Biochemist: The target is UPF0102 protein CT2262 from Chlorobaculum tepidum: MNAPQWLGAEGEKIAARHLAAKGYRIVARNYRFHRNEIDIIAFDGEALCFIEVKTRASLGKGHPAESVTRSKQKEIARAAAGYLASLDDPWITCRFDVIAVLALSIDERSIRKYEIEHIKAAFMVGDKG

The starting antibody Fv, numbered sequentially along each chain, is: VH: EVQLVQSGAEVKKPGESLKISCKGSGYSSTSYWMGWVRQMPGKGLEWMGYINLLNGYTRYSEKFKVQVTISADKSISTAYLQWSSLKASDTAMYYCARELISENFVNYMGVWGQGTLVTVSS VL: DIVMTQTPLSLSVTPGQPASISCRSSQSLLLGSSIYNLHWYLQKPGQSPQLLIYEASNRFSGVPDRFSGSGSGTDFTLKISRVEAEDVGVYYCMQIHGRRYTFGQGTKVEIK

The predicted pose of the binder on its target:
């Protein structure tokens, strides 16, 4: 099942609302650095979180949150470095999260029912190839 | 309609303590963030810090973090700004501001209190 | 540190004439997708500040359409197409970068 572009945008709004309700402070959405993009950047207290949002439609099946590919992890890491260079705060604790949104029912261009899973520290960026 | 009502003007002497308040009403809650802003006589606006009224998380500007304490009482929707020992240089107008959240989930200071004038003189 | 430079610092305007206020940041205020964390406030004499424009270009509820905001990156402008007597006061731009809030110095607008 292919997700239309509006579905991904709706999933990102759901994720952003979830984060705001949990007391996160969103500081960027759809942040671009060169060709690389991060869906949501937000503070969880003192931790700066770089968040990938994965949205799937379901035909009555639950899907587990998918792993972020190594290629995508490298893209997120490059964009995160770009964002960090723009800040005047060199000792920020960083974290890379995944939010999985499973659309259970859809009405026109709206997700009516969904399941959401927030996987904190879903991957590490660094010295592995 | 969101309204912020601040406590009344204060006349104090150096060395005295003070706690001023900012109470919110009419708000149905899209943001829990409340900020404090100082305006010295004849000067511009200076951000002091903010507090999340839901969980008490605070952050201060570097200039103010040792000079004031920001706190809140969630049960009465009230934020506080307090000094343990006032100085003449604390003479200023102090505003609270409630943050709103845009469709892009950007926080901005959308609703302001009427201000509390604090005068500190010998 | 991010520096906000606001020009002019003072402006005297004949009623009905346009006014333009510039705000410049030392760093880009882009949040993503052409969204800028730059906001404009008016403080009328004896009053608390009030929001005019959020995210560089969006008029806040109840703000007359003679007010408009524009700009991108580091350079932002507030325009008043026809200044009225009720527009007198000090105009501030305000930025948020990361967790840091900064006001411009303010522009005092007066009627000639």
């Amino acid at each position: 099942m292919n997700a239309p572009q509006w579905l991904g945008a709706e999933g990102e709004k759901i994720a952003a609302r979830h984060l705001a309700a949990k007391g996160y402070r969103i500081v960027a959405r759809n942040y671009r650095f060169h060709r690389n993009e991060i869906d949501i950047i937000a503070f969880d207290g003192e931790a700066l979180c770089f968040i990938e949002v994965k949205t799937r439609a379901s035909l009555g099946k639950g899907h587990p949150a998918e792993s972020v590919t190594r290629s995508k992890q490298k893209e997120i890491a490059r964009a995160a470095a770009g964002y960090l260079a723009s800040l005047d705060d060199p000792w920020i604790t960083c974290r890379f999260d995944v939010i999985a949104v499973l659309a259970l029912s859809i009405d026109e261009r709206s997700i009516r029912k969904y399941e959401i899973e927030h996987i904190k520290a879903a991957f590490m960026v660094g010295d592995k190839g | 309609e969101v309204q912020l009502v601040q406590s009344g003007a204060e006349v104090k002497k150096p060395g005295e303590s003070l706690k001023i308040s900012c109470k919110g009403s009419g708000y149905s809650s899209t943001s829990y963030w409340m900020g404090w802003v100082r305006q010295m006589p004849g000067k511009g606006l200076e951000w002091m810090g903010y507090i999340n009224l839901l969980n008490g998380y605070t952050r201060y500007s570097e200039k103010f973090k040792v000079q004031v304490t920001i706190s809140a009482d969630k049960s009465i929707s009230t934020a506080y700004l307090q000094w343990s020992s006032l100085k003449a240089s604390d003479t200023a107008m102090y505003y609270c501001a409630r943050e709103l959240i845009s469709e892009n989930f950007v926080n901005y200071m959308g609703v302001w209190g009427q201000g509390t004038l604090v005068t500190v003189s010998s | 540190d991010i520096v906000m430079t606001q020009t002019p610092l003072s402006l005297s305007v004949t009623p009905g004439q346009p006014a333009s206020i510039s705000c410049r940041s030392s760093q880009s205020l882009l949040l993503g997708s052409s969204i800028y964390n730059l906001h404009w406030y008016l403080q009328k004499p004896g009053q608390s500040p009030q929001l005019l424009i959020y995210e560089a270009s969006n008029r806040f509820s109840g703000v007359p359409d003679r007010f408009s905001g524009s700009g991108s990156g580091t350079d932002f402008t507030l325009k008043i197409s026809r200044v009225e007597a009720e527009d007198v006061g000090v105009y501030y731009c305000m930025q948020i970068h990361g967790r840091r809030y900064t006001f411009g110095q303010g522009t005092k607008v007066e009627i000639k």

Structural biologist: Every structure and binding outcome here comes from computational prediction, not measurement.

Biochemist: What happens with VH Y57D, VL G98M and VL Y101Q?

Structural biologist: The mutant ranks about the same, so the starting design remains the template. VL M98 fills space against target F43, L48, Y83 and L87, but VH D57 loses the hydrogen bond to target E46, and VL Q101 the one to target R25. Gains and losses may cancel.

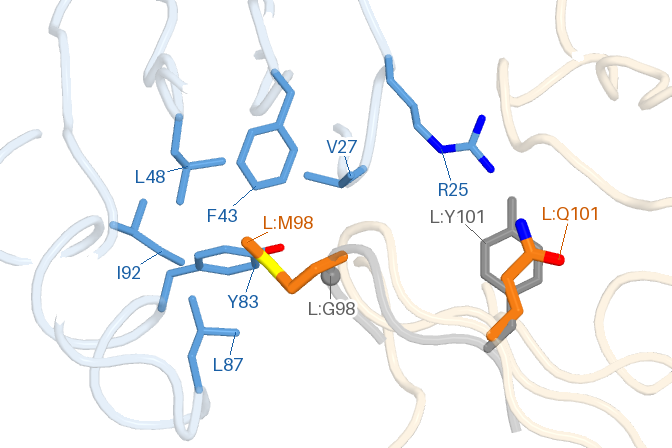
VL G98M and Y101Q near target R25, F43, Y83 and L87, with old side chains gray, new ones orange and target residues blue. Dashes in these pictures mark polar contacts in a single prediction; the text goes by what most predictions agree on, which may be fewer bonds.

Biochemist: And VH F105I with VL H97Q?

Structural biologist: Predicted binding is essentially unchanged. In CDR-H3, isoleucine keeps phenylalanine's contacts with target A16, R17 and I26 but misses R29. VL Q97 abandons target S86 and L87 for a hydrogen bond to the V27 backbone, possibly compensating.

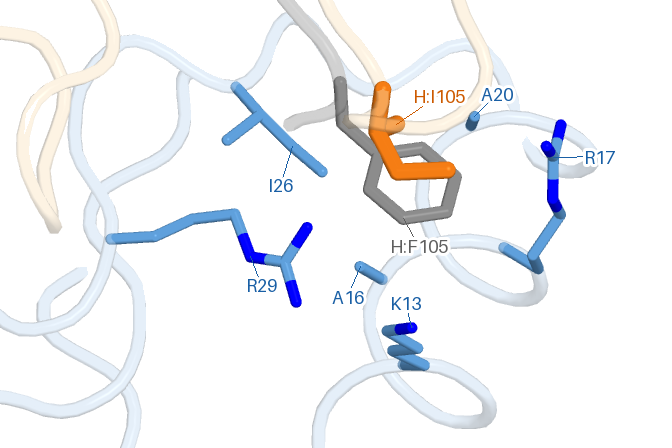
VH F105I beside target A16, R17, I26 and R29.

Biochemist: What about VH Y32P, W33F and N107L?

Structural biologist: This mutant ranks far worse. In the template, VH W33 and N107 lie against target R25, while VH Y32 has no stable contact. The mutant cannot be placed reliably on the target, so the cause is unclear.

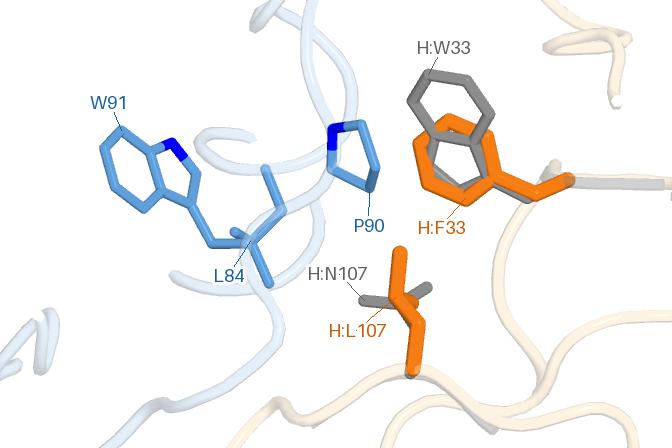
VH N107L and W33F with target L84, P90 and W91, the old binder superimposed on the new pose.

Biochemist: How do VH F105Q, VL Q27T and VL R99V fare?

Structural biologist: They give a better predicted binder, which becomes the template. In CDR-L3, V99 keeps arginine's contact with target F43 without its salt bridges to E46 and D89; a small hydrophobic group may suit that ring. VH Q105 loses target R29, and VL T27 loses a glancing contact with target S86. This mutant alone cannot apportion credit.

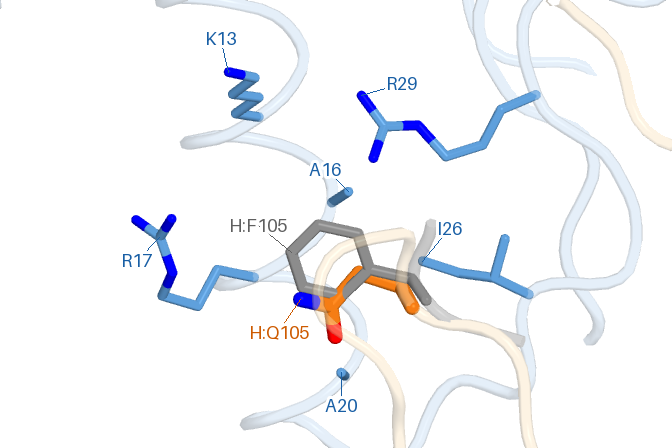
VH F105Q among target A16, R17, I26 and R29.

Biochemist: Next, VH M34F, VH Y108V and VL R100K?

Structural biologist: The ranking hardly moves. Neither VH position contacts the target consistently, before or after. VL K100 exchanges a hydrogen bond to the target's L87 backbone for a salt bridge with D88, apparently an even trade.

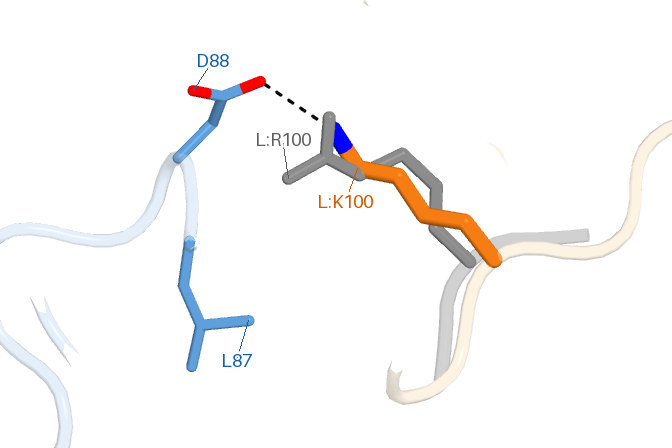
VL R100K near target L87 and D88.

Biochemist: What does VL L31W do?

Structural biologist: It ranks level with the template. The large ring in CDR-L1 spreads along target I26 through R29, but leucine's backbone hydrogen bond with R29 disappears, perhaps offsetting the added packing.

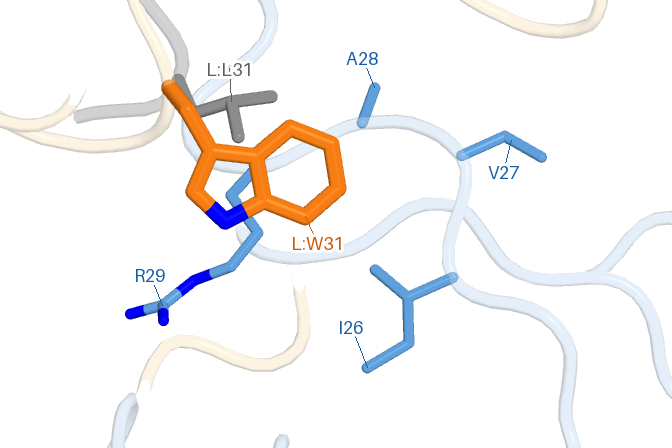
VL L31W along target I26 through R29, the old binder superimposed on the new pose.

Biochemist: And VH Y57N with VL V99M and Y101W?

Structural biologist: The result is a much poorer predicted binder. In the template, VH Y57 meets target G45 and E46, VL V99 meets target F43, and VL Y101 hydrogen-bonds to target R25. The mutant has no trustworthy modelled arrangement, so its contacts cannot identify a culprit.

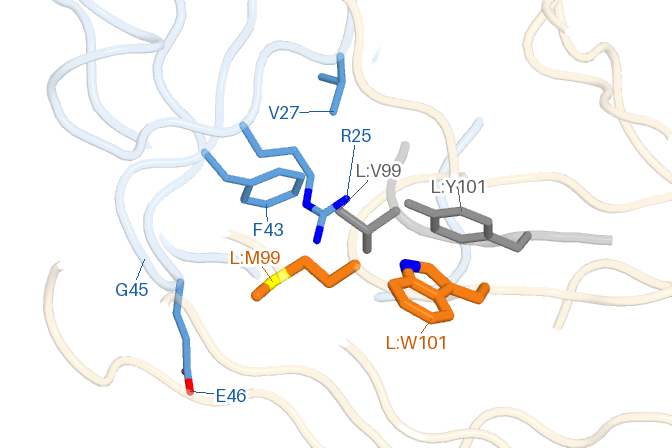
VL V99M and Y101W near target R25, F43 and E46.

Biochemist: What about reverting with VH Q105F?

Structural biologist: It ranks slightly better and is carried forward. Phenylalanine keeps glutamine's contacts with target A16, R17 and I26 and adds A20 and R29, plausibly spanning helix and strand more fully. The earlier gain therefore seems to belong to the VL Q27T and R99V pair.

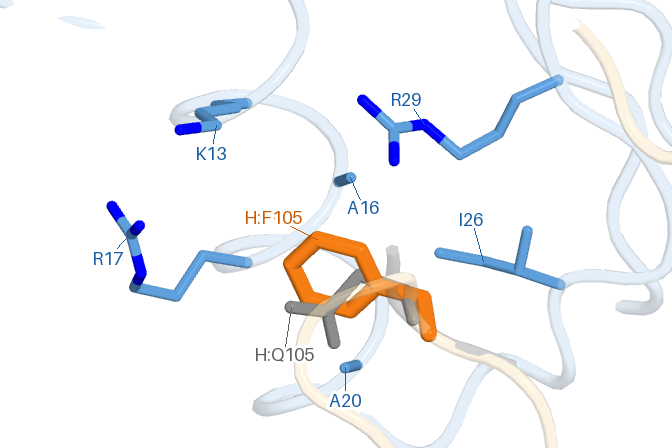
VH Q105F beside target A16, R17, A20, I26 and R29.

Biochemist: How does VH Y57K compare?

Structural biologist: It is predicted to bind more tightly and becomes the template. The CDR-H2 tyrosine rests on target G45 and E46 and hydrogen-bonds to the G45 backbone, whereas lysine only grazes G45. Those contacts don't explain the gain, though a positive charge may suit this acidic loop.

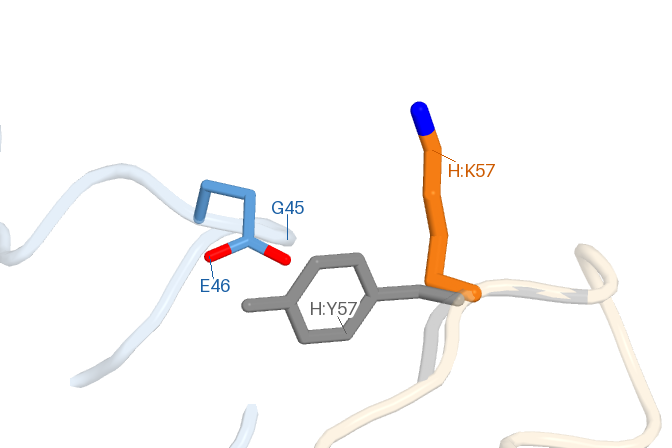
VH Y57K near target G45 and E46.

Biochemist: And VH W33L?

Structural biologist: That ranks far worse. The CDR-H1 tryptophan covers target G23, Y24 and R25, while leucine reaches only R25. The salt bridge from VH E99 to target R25 also vanishes. A flat aromatic face may help hold that arginine in position.

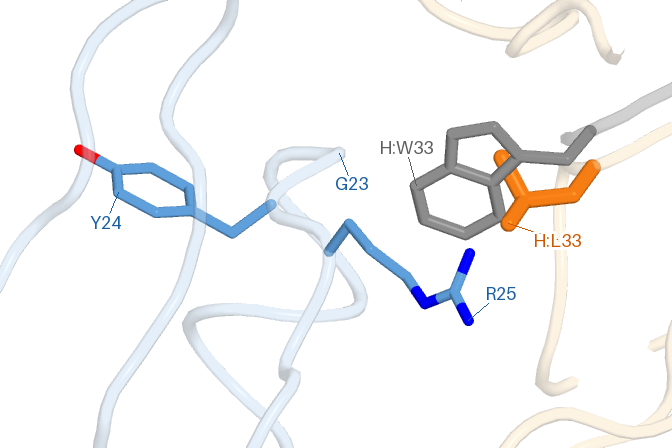
VH W33L beside target G23, Y24 and R25.

Biochemist: What comes of VH R59Y, VH F105Y and VL L31M?

Structural biologist: The mutant is predicted to bind more weakly. VH Y59 contacts target G45, giving up arginine's packing against F43 and salt bridge with E46. VH Y105 hydrogen-bonds to target R17 but leaves I26 and R29. These losses may outweigh the closer fit of VL M31 along target I26 through R29.

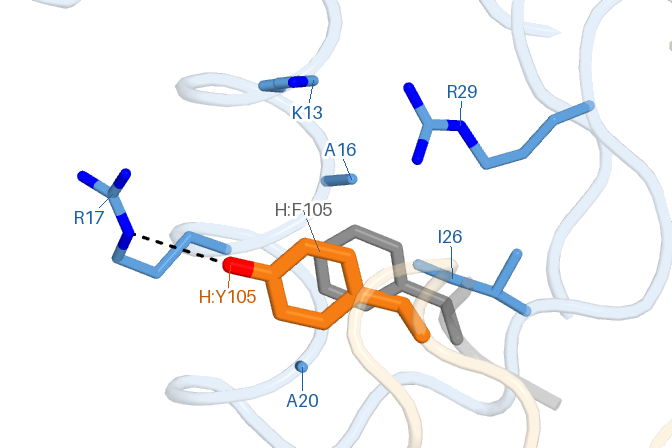
VH F105Y among target A16, R17, I26 and R29.

Biochemist: What about VL Y101A?

Structural biologist: It makes a far poorer predicted binder. Alanine cannot supply tyrosine's hydrogen bond to target R25, and VH N107 also loses that arginine, while VH F105 slips off target I26 and R29. The tyrosine may thus support CDR-H3 packing as well.

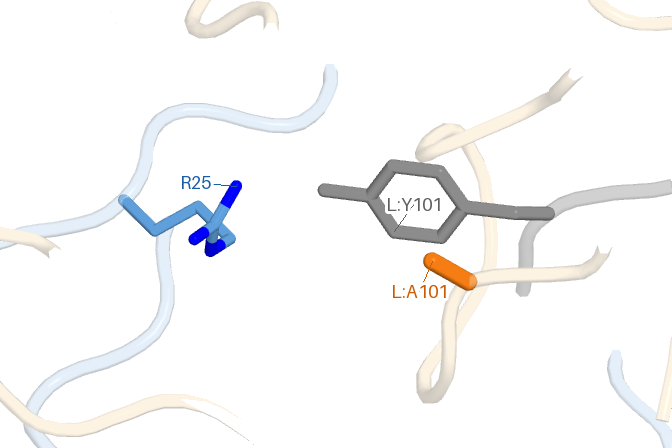
VL Y101A beside target R25.

Biochemist: And VH L54E, VH F105I and VL Y101Q together?

Structural biologist: They rank much worse. VH E54 loses a faint contact with target A21, VH I105 loses target A16 and R29, and VL Q101 no longer hydrogen-bonds to target R25, which also parts from VH W33. Both VH F105I and VL Y101Q are tolerated in other combinations, so no single edit takes the blame.

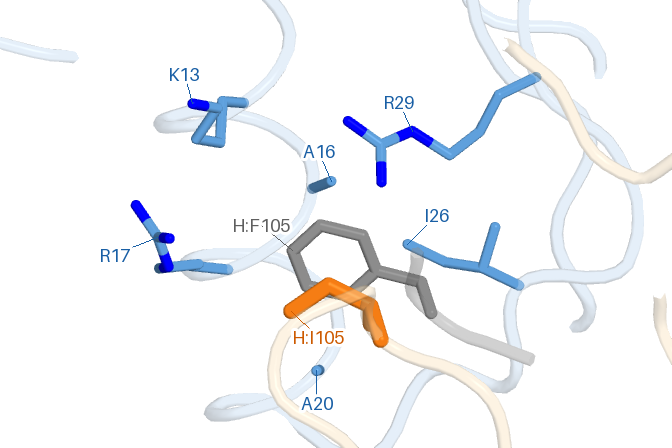
VH F105I near target A16, R17, I26 and R29.

Biochemist: How does VH V106L do?

Structural biologist: It ranks slightly better and joins the template. Valine has no consistent contact, but the longer leucine reaches hydrophobic target I26 and V27, and the VH N104 backbone gains a hydrogen bond to target R29. VH F105 surrenders target I26 and R29, which may limit the benefit.

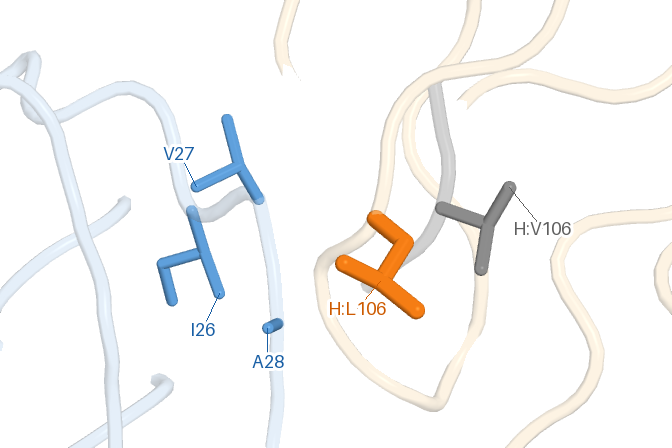
VH V106L beside target I26, V27 and A28.

Biochemist: What about VH W33F, N55T and N107P?

Structural biologist: This one ranks worse. VH F33 and P107 still lie against target R25, and VH position 55 stays out of steady contact. VL R100 loses a salt bridge with target D88. Proline might strain CDR-H3, but the contacts give no clear explanation.

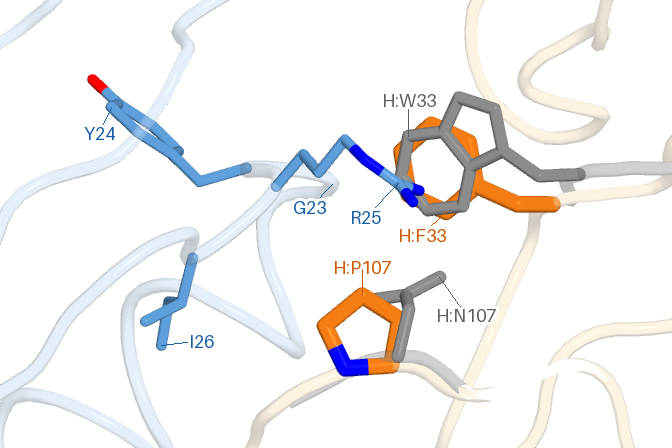
VH W33F and N107P near target G23 through I26.

Biochemist: And VH W33F with VL T27Q and R100K?

Structural biologist: That combination is a better predicted binder and becomes the template. VH F33 keeps an aromatic ring against target R25, while neighbouring VH Y32 gains target A21 and G23. VL Q27 now brushes target S86, and VL K100 loses arginine's salt bridge with target D88. The edits aren't separated, but phenylalanine is evidently acceptable here.

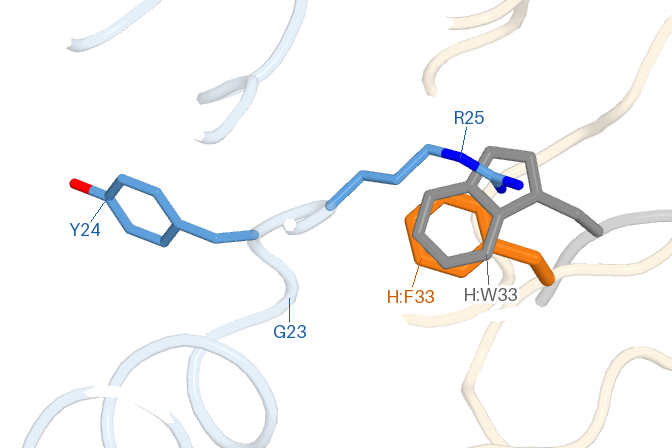
VH W33F beside target G23, Y24 and R25.

Biochemist: What do VL L31V and S33P give?

Structural biologist: They rank slightly better, and both are kept. VL V31 retains target A28 and adds a backbone-to-backbone hydrogen bond with R29. VL P33 rests against target N30, replacing serine's hydrogen bond. Together they may steady CDR-L1 alongside the strand.

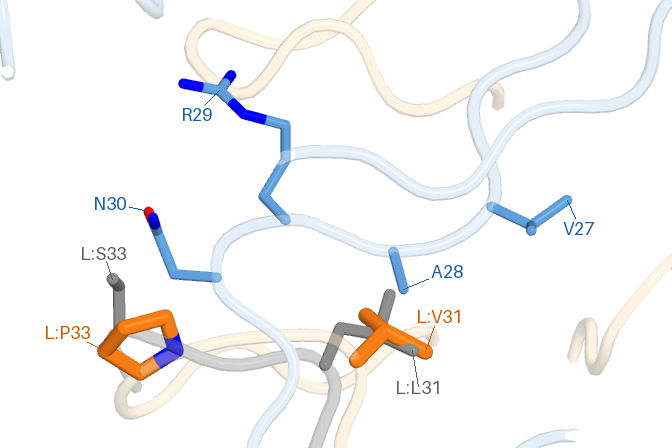
VL L31V and S33P along target V27 through N30.

Biochemist: Which design is best overall?

Structural biologist: That last mutant, which ranks far better than the start and has a confidently predicted interface. It carries VH W33F, Y57K and V106L with VL L31V, S33P, R99V and R100K: VH: EVQLVQSGAEVKKPGESLKISCKGSGYSSTSYFMGWVRQMPGKGLEWMGYINLLNGKTRYSEKFKVQVTISADKSISTAYLQWSSLKASDTAMYYCARELISENFLNYMGVWGQGTLVTVSS VL: DIVMTQTPLSLSVTPGQPASISCRSSQSLLVGPSIYNLHWYLQKPGQSPQLLIYEASNRFSGVPDRFSGSGSGTDFTLKISRVEAEDVGVYYCMQIHGVKYTFGQGTKVEIK

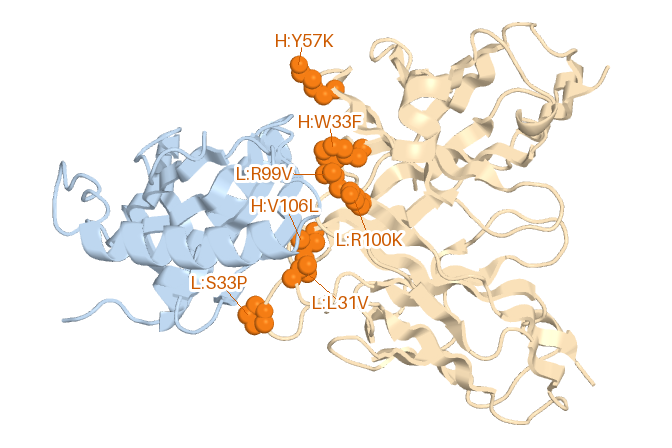
The whole final complex, with the target pale blue, the binder pale orange and side chains differing from the start as orange spheres.

Biochemist: So what does this target want from a binder?

Structural biologist: The predictions favor enclosing target R25 with aromatic rings at VH 33 and 50, a salt bridge from VH E99, packing from VH N107 and a hydrogen bond from VL Y101. Nearby, they favor VH F105 against the helix at target A16 and R17, hydrophobic VH L106 on target I26 and V27, and the compact pair VL V31 and P33 along target A28 to N30.

Around target F43 and its acidic loop, the preferred set is VL V99 with positively charged VH K57 and R59, while VL H97 holds target S86 and L87. The clearest things to avoid are leucine at VH 33 and alanine at VL 101, each of which loosens the enclosure of target R25 and sharply weakens predicted binding.